The target was shikimate kinase: MVEQNVILIGFMGVGKTSLGKKLARKLELDFVDTDEIIEQREGKTISVIFEQQGEGYFRNLELNLIDELLKEKGKSESKVISVGGGLPIYNGLSDKLNALGVTIYLQRPAKELFNRLVNAKEQRPLVKKLKEDELLSYIENTLEIREPVYKQAHFVLDRTQQEVNTILKILEEA

The starting design was a 68-residue minibinder: QNRLGLTPEEFDARMEIQADRFDRMADAREAAGPGGDAAFFKALDIMLSSMDDEELDAFFSLLAEREQ

The predicted pose of the binder on its target:
Amino acid sequence: MVEQNVILIGFMGVGKTSLGKKLARKLELDFVDTDEIIEQREGKTISVIFEQQGEGYFRNLELNLIDELLKEKGKSESKVISVGGGLPIYNGLSDKLNALGVTIYLQRPAKELFNRLVNAKEQRPLVKKLKEDELLSYIENTLEIREPVYKQAHFVLDRTQQEVNTILKILEEA
Amino acid sequence: QNRLGLTPEEFDARMEIQADRFDRMADAREAAGPGGDAAFFKALDIMLSSMDDEELDAFFSLLAEREQ
């Protein structure tokens, strides 16, 4: 069980980082976030990397990081790994993630993802430059395209299953 | 506590960088006319996907404040 990496996959706003850190504490494993590692190595935020170097450059950084982690599998302690929302979609990485460890897709309906992004536990004001219906439509369309890839994960968990103790039970059976 | 271990000042500076980037994205969208939406939402997806709940909350609050 703790001999395998645990990989969290999901759309933006699903809460991978919060859940992943709780899970890592319970498993006594390190928690890593692929976007954070990339930012630390590049010395700038993901958004600035994209602006300055383009999407292809960023997606190649993601590929190289996953290839690095695959080479270290079985040679270092296992981790709980949160991957960027787009990472599984490109460069055949969904298959590589399934080889890297136990993959878990944290599934939420588009409306819930939208609400978490703009109105989590506190009412966040929307801005004139980003209309509510535009963002919701983007999430709906993008999730429709991405979800078939996300569902290639070993486990697909709905909202009620996205709790640390539930995931621990699932990992015992994996 | 933020996921990056930043001081409050460093966290605020990071959010200002993100808000400045968002403003450049919005300006580019307006300048591009009808074809600008796809590029804008691609950039927005990448930006928002890199943030946790604390960052998202701070980011949207900052954008709303700038509009006042």

All structures and binding effects described here were predicted by computation, not measured in a laboratory.

The first variant, I46→F in the binder's second helix, came out behind the starting design in the prediction. The isoleucine had rested against target F50, and the larger ring also reached target I46, E55 and F58. Meanwhile, binder L4, R14 and Q18 lost contacts with target E36, E39 and T45, respectively, suggesting that the extra bulk shifted the binder. The starting design remained the baseline.

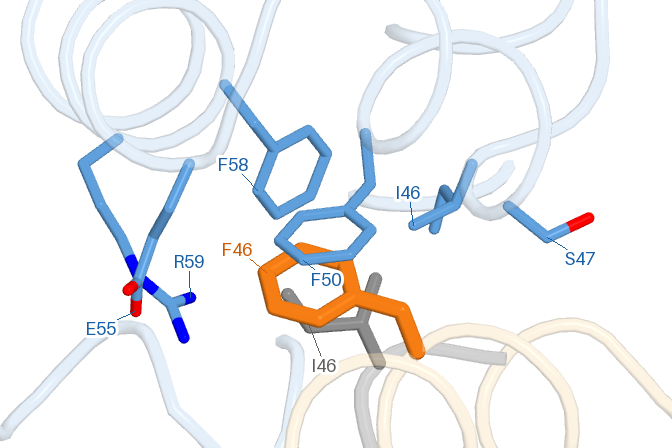
Binder I46→F near target I46, F50, E55 and F58, with the old side chain in gray, the new one in orange and target residues in blue. Only one of the repeated predictions is pictured each time, with dashes for its possible hydrogen bonds; only those that persist from model to model count as bonds in the text.

F41→I, in the same binder helix, was predicted to weaken binding greatly. The phenylalanine had lain against target L130, E134 and Y138, whereas isoleucine missed L130. Farther away, binder Q18 lost its contacts with target T45 and S47. A side chain that branches close to the backbone may have been a poor shape for this patch.

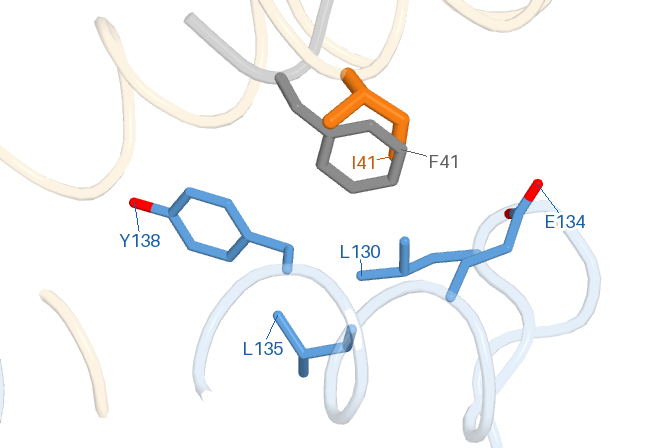
Binder F41→I beside target L130, E134, L135 and Y138.

In the binder's third helix, D53→E left predicted binding about the same. The aspartate had formed a salt bridge with target R116. The longer glutamate instead lay against target loop residues G13 and G15 and hydrogen-bonded to the G15 backbone. This appeared to be an even trade, and it was not kept.

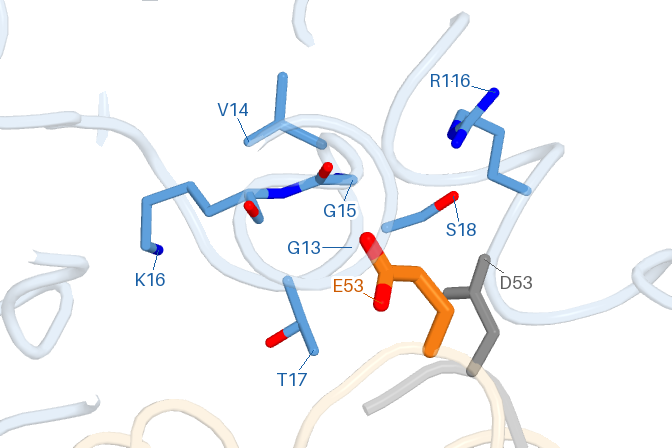
Binder D53→E with target G13, G15, T17 and R116.

The replacement F40→I in the binder's second helix came out far behind in the prediction. The phenylalanine had packed against target L130. The variant could not be placed on the target reliably, so its contacts offered no explanation, although the ring may have supported the binder's own fold as well as the interface.

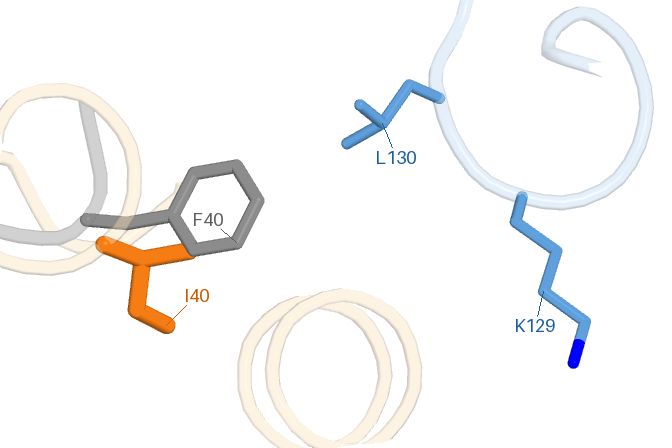
Binder F40→I next to target K129 and L130.

R21→N, in the binder's first helix, was predicted to strengthen binding. The arginine had leaned on target E51 and formed a salt bridge with it. Asparagine settled against target S47, hydrogen-bonding to both its side chain and its backbone. A compact residue probably suited this close approach better than a long, flexible one. The variant became the baseline.

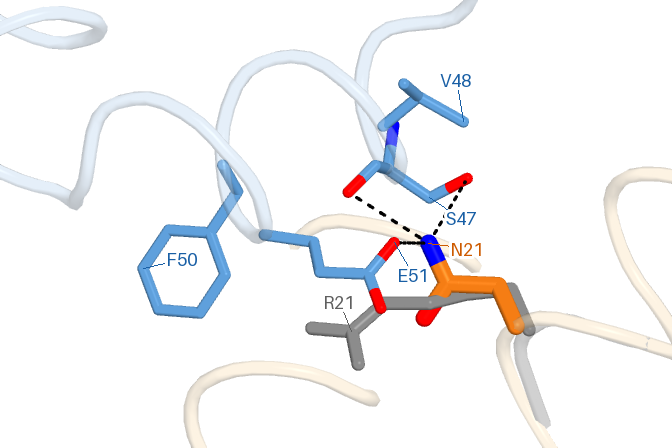
Binder R21→N among target S47, V48, F50 and E51.

Together, Q18→L and K42→A were predicted to diminish binding sharply. In the binder's first helix, Q18 had touched target T45 and hydrogen-bonded to S47, but leucine only grazed them. In the second, K42 had lain along target F50 and E55, pairing with the latter's charge, while alanine kept just a faint contact with F50. Both replacements removed polar interactions, and their shares of the loss could not be separated.

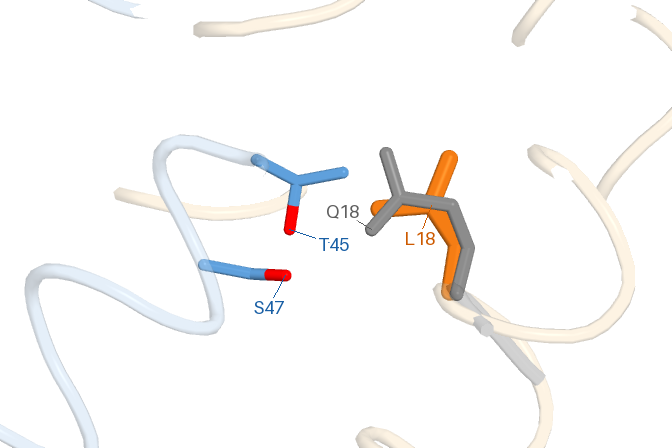
Binder Q18→L facing target T45 and S47.

The variant F41→A fell behind the baseline in the prediction. Alanine made no lasting contact where the binder's ring had met target L130, E134 and Y138, so lost packing was the likely cost. The setback was smaller than isoleucine's had been against the earlier baseline, hinting that shape mattered here as well as size.

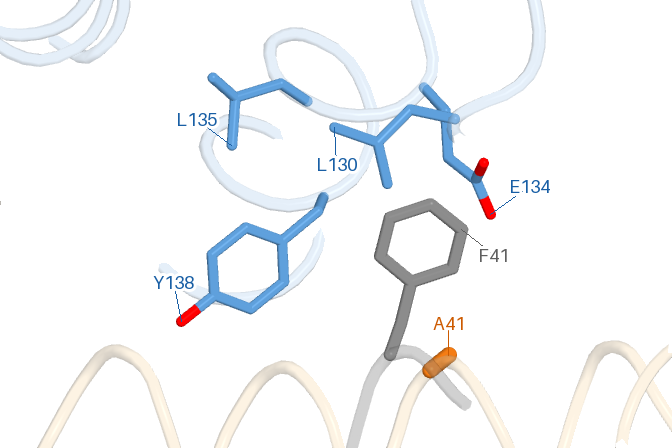
Binder F41→A with target L130, E134, L135 and Y138.

A64→K, in the binder's third helix, made no appreciable difference to predicted binding. Alanine had only brushed target L126 and V127, and lysine reached target P125. The position probably lay at the rim of the interface, where a long side chain could fit without adding much. Alanine was retained.

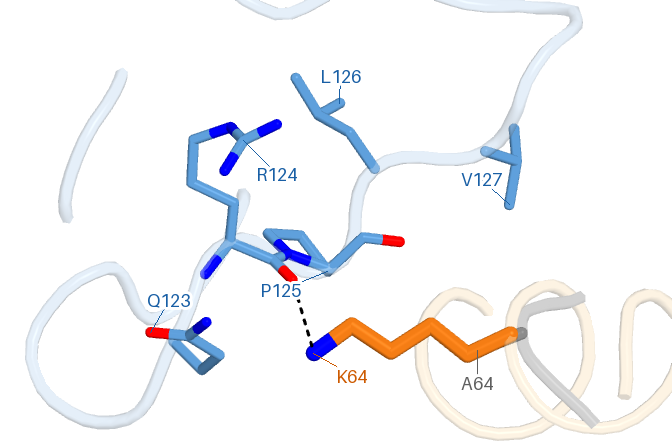
Binder A64→K alongside target P125, L126 and V127.

Reversing a charge in the binder's first helix with R24→E was predicted to weaken binding. The salt bridge to target E51 gave way to two neighboring negative charges, which presumably repelled each other. Nearby contacts suffered too: binder Q18 came off target T45, and binder N21 lost its hydrogen bond to the backbone of target S47.

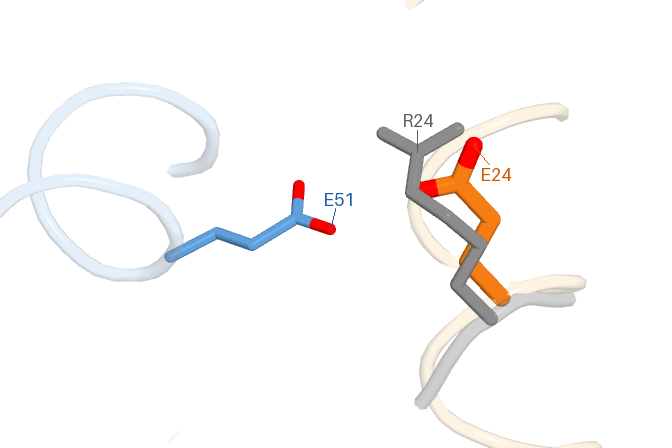
Binder R24→E opposite target E51.

A variant combining N21→V and D52→N came out level with the baseline in the prediction. Valine gave up the hydrogen bonds to target S47 but packed against S47 and E51. Binder loop residue D52 had scarcely met target T17, and asparagine found no stable partner. Packing may have substituted for hydrogen bonding at position 21, though valine was not tested alone. Neither replacement was carried forward.

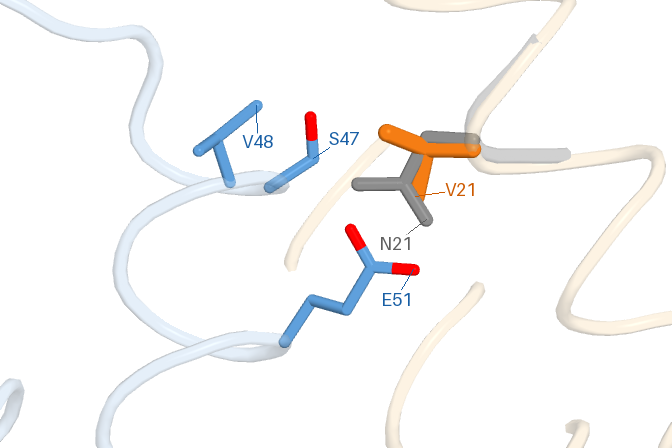
Binder N21→V near target S47, V48 and E51.

D57→N with E67→L, both in the binder's third helix, was predicted to diminish binding. D57 had only skimmed target A120 and K121, and asparagine held no steady contact. E67 had rested on target V127 and K128 and hydrogen-bonded to the K128 backbone, whereas leucine, whose side chain cannot form that bond, moved to target P125. Losing this anchor was a plausible cause, but the pairing left that uncertain.

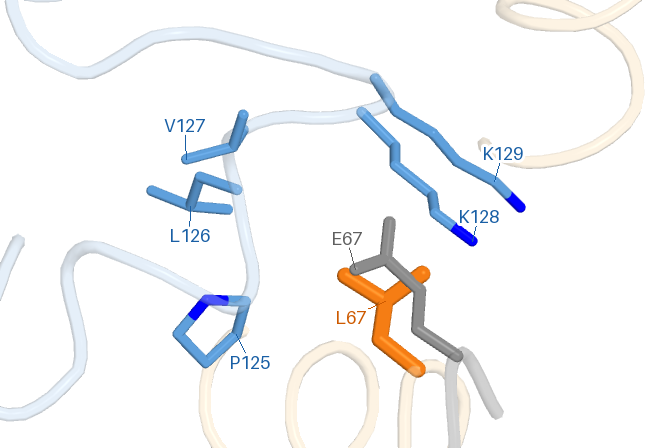
Binder E67→L beside target P125, V127 and K128.

S50→F, in the binder's second helix, came out far behind in the prediction. The small serine had fitted against target I46, while the ring lay against target D35 and E39, acidic partners for a nonpolar group. Binder Q18 also lost its packing with target T45, and binder N21 its bond to the target S47 backbone. The bulk may have pushed the first helix out of position.

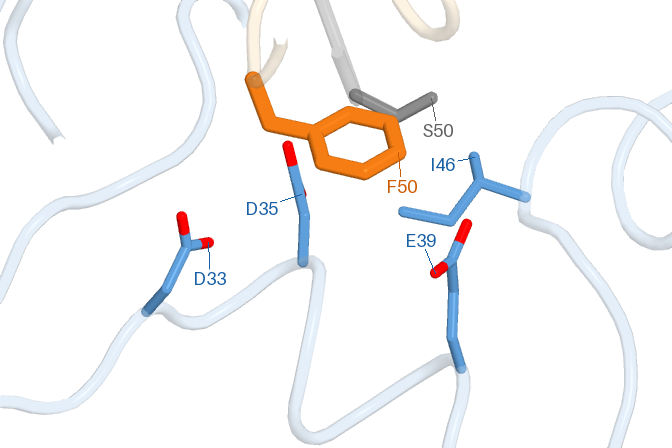
Binder S50→F with target D33, D35, E39 and I46.

Weaker binding was predicted for N21→G combined with F60→L. Glycine lost the binder's hydrogen bonds from position 21 to target S47, and it generally destabilizes helices. In the third helix, position 60 exchanged target L130 for L117, A120 and L126. The new packing may have failed to offset the loss at S47, but neither replacement was isolated.

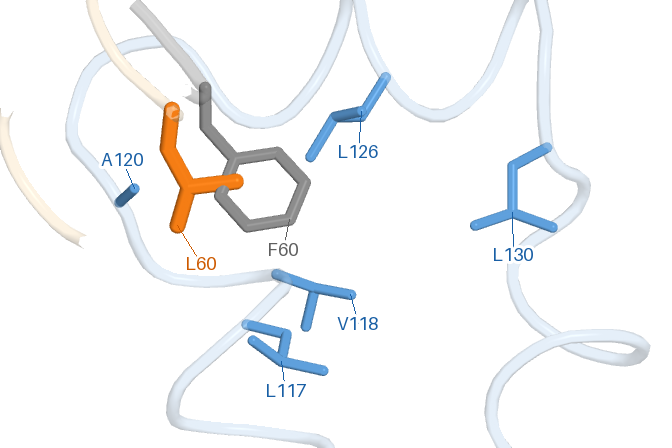
Binder F60→L among target L117, A120, L126 and L130.

The pair F41→M and L44→Y, in the binder's second helix, came out behind in the prediction. Methionine kept target E134 and Y138 but traded L130 for L135. Tyrosine kept the leucine's contact with target L130 and also reached L135. With the patch still covered, the contacts did not readily explain the decline.

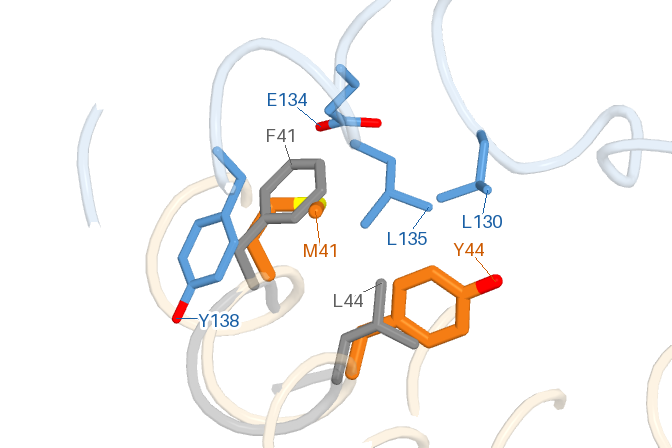
Binder F41→M and L44→Y near target L130, E134, L135 and Y138.

Q18→H together with L63→R was predicted to diminish binding. Histidine stayed against target T45 but lacked the glutamine's hydrogen bond to S47. In the binder's third helix, arginine touched target V127 as leucine had, now bringing a charge to a nonpolar partner. Either change could have been responsible.

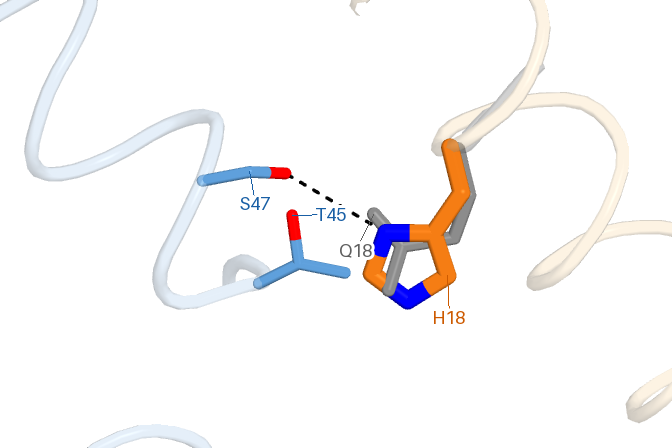
Binder Q18→H next to target T45 and S47.

Predicted binding was essentially unchanged by L44→V. The binder's leucine had packed against target L130, while the shorter valine made only glancing contact with L130 and L135. Binder F41 also lost touch with target L130, suggesting that close packing on that residue from these positions was dispensable. The baseline kept its leucine.

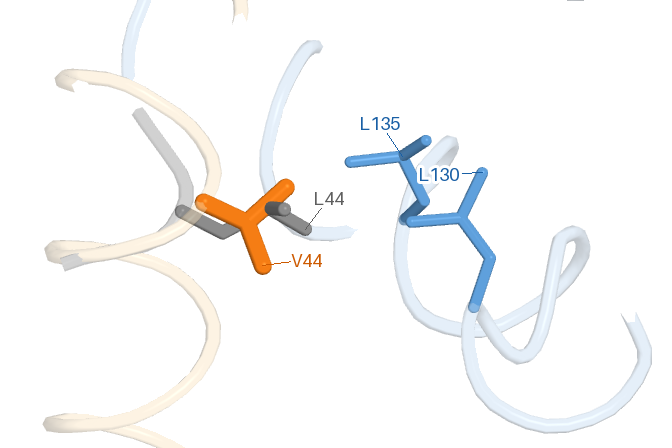
Binder L44→V beside target L130 and L135.

Combining Q18→E with D53→F was predicted to boost binding. Glutamate preserved the glutamine's contacts with target T45 and S47 and added a hydrogen bond to T45, consistent with a carboxylate accepting bonds from neighboring hydroxyls. Binder D53 had only a marginal contact with target R116 in this baseline, whereas phenylalanine lay against G13, G15 and R116, where the glycines probably left room for a flat ring. Neither replacement could be credited alone, and both entered the new baseline.

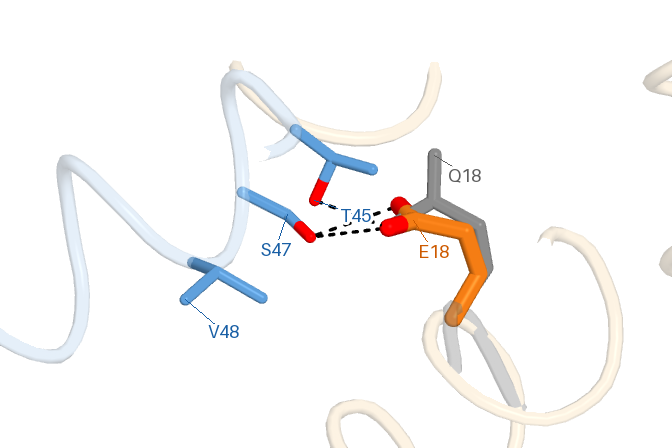
Binder Q18→E with target T45, S47 and V48.

F22→Y with F41→L came out even with that baseline in the prediction. In the binder's first helix, F22 had contacted target V127, K129 and L130, while tyrosine turned to K128 and hydrogen-bonded to its backbone. Leucine kept target E134 and Y138, just as isoleucine had with a much poorer outcome. Leucine's shape may have suited the helix better, or the tyrosine may have compensated for a loss. The pair was not adopted.

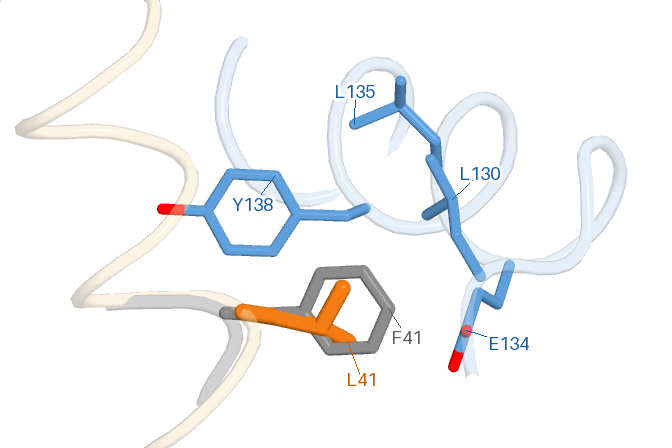
Binder F41→L facing target L130, E134, L135 and Y138.

The best design carried Q18→E, R21→N and D53→F. It came out far ahead of the starting design in the prediction, with a confidently modelled interface.

Its sequence was: QNRLGLTPEEFDARMEIEADNFDRMADAREAAGPGGDAAFFKALDIMLSSMDFEELDAFFSLLAEREQ

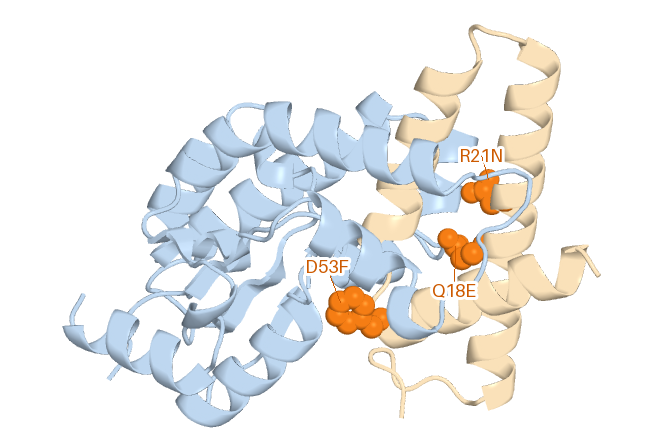
The whole final complex, with the target in pale blue, the binder in pale orange and the side chains from Q18→E, R21→N and D53→F as orange spheres.

Overall, the predictions favored a first helix that met the target's polar T45, S47 and E51 with matching chemistry: a hydrogen-bond acceptor such as glutamate at binder position 18, a compact residue such as asparagine at 21, and a positive charge at 24. In the second helix they favored phenylalanine at 40 and 41, near target L130, although leucine at 41 was tolerated alongside binder Y22. Modest side chains suited binder positions 46 and 50. Evidence from paired replacements also supported an aromatic ring at 53 against target G13, G15 and R116, lysine at 42 opposite target E55, and glutamate at 67 on the target K128 backbone.

Binder positions 44 and 64 accepted valine and lysine, respectively, without predicted gain. The predictions disfavored phenylalanine at 46 or 50, isoleucine at 40 or 41, alanine at 41 and a negative charge at 24. Many of the variants that fell behind had loosened their modelled hold on target T45 and S47, even from a distance, which marked those contacts as ones to preserve.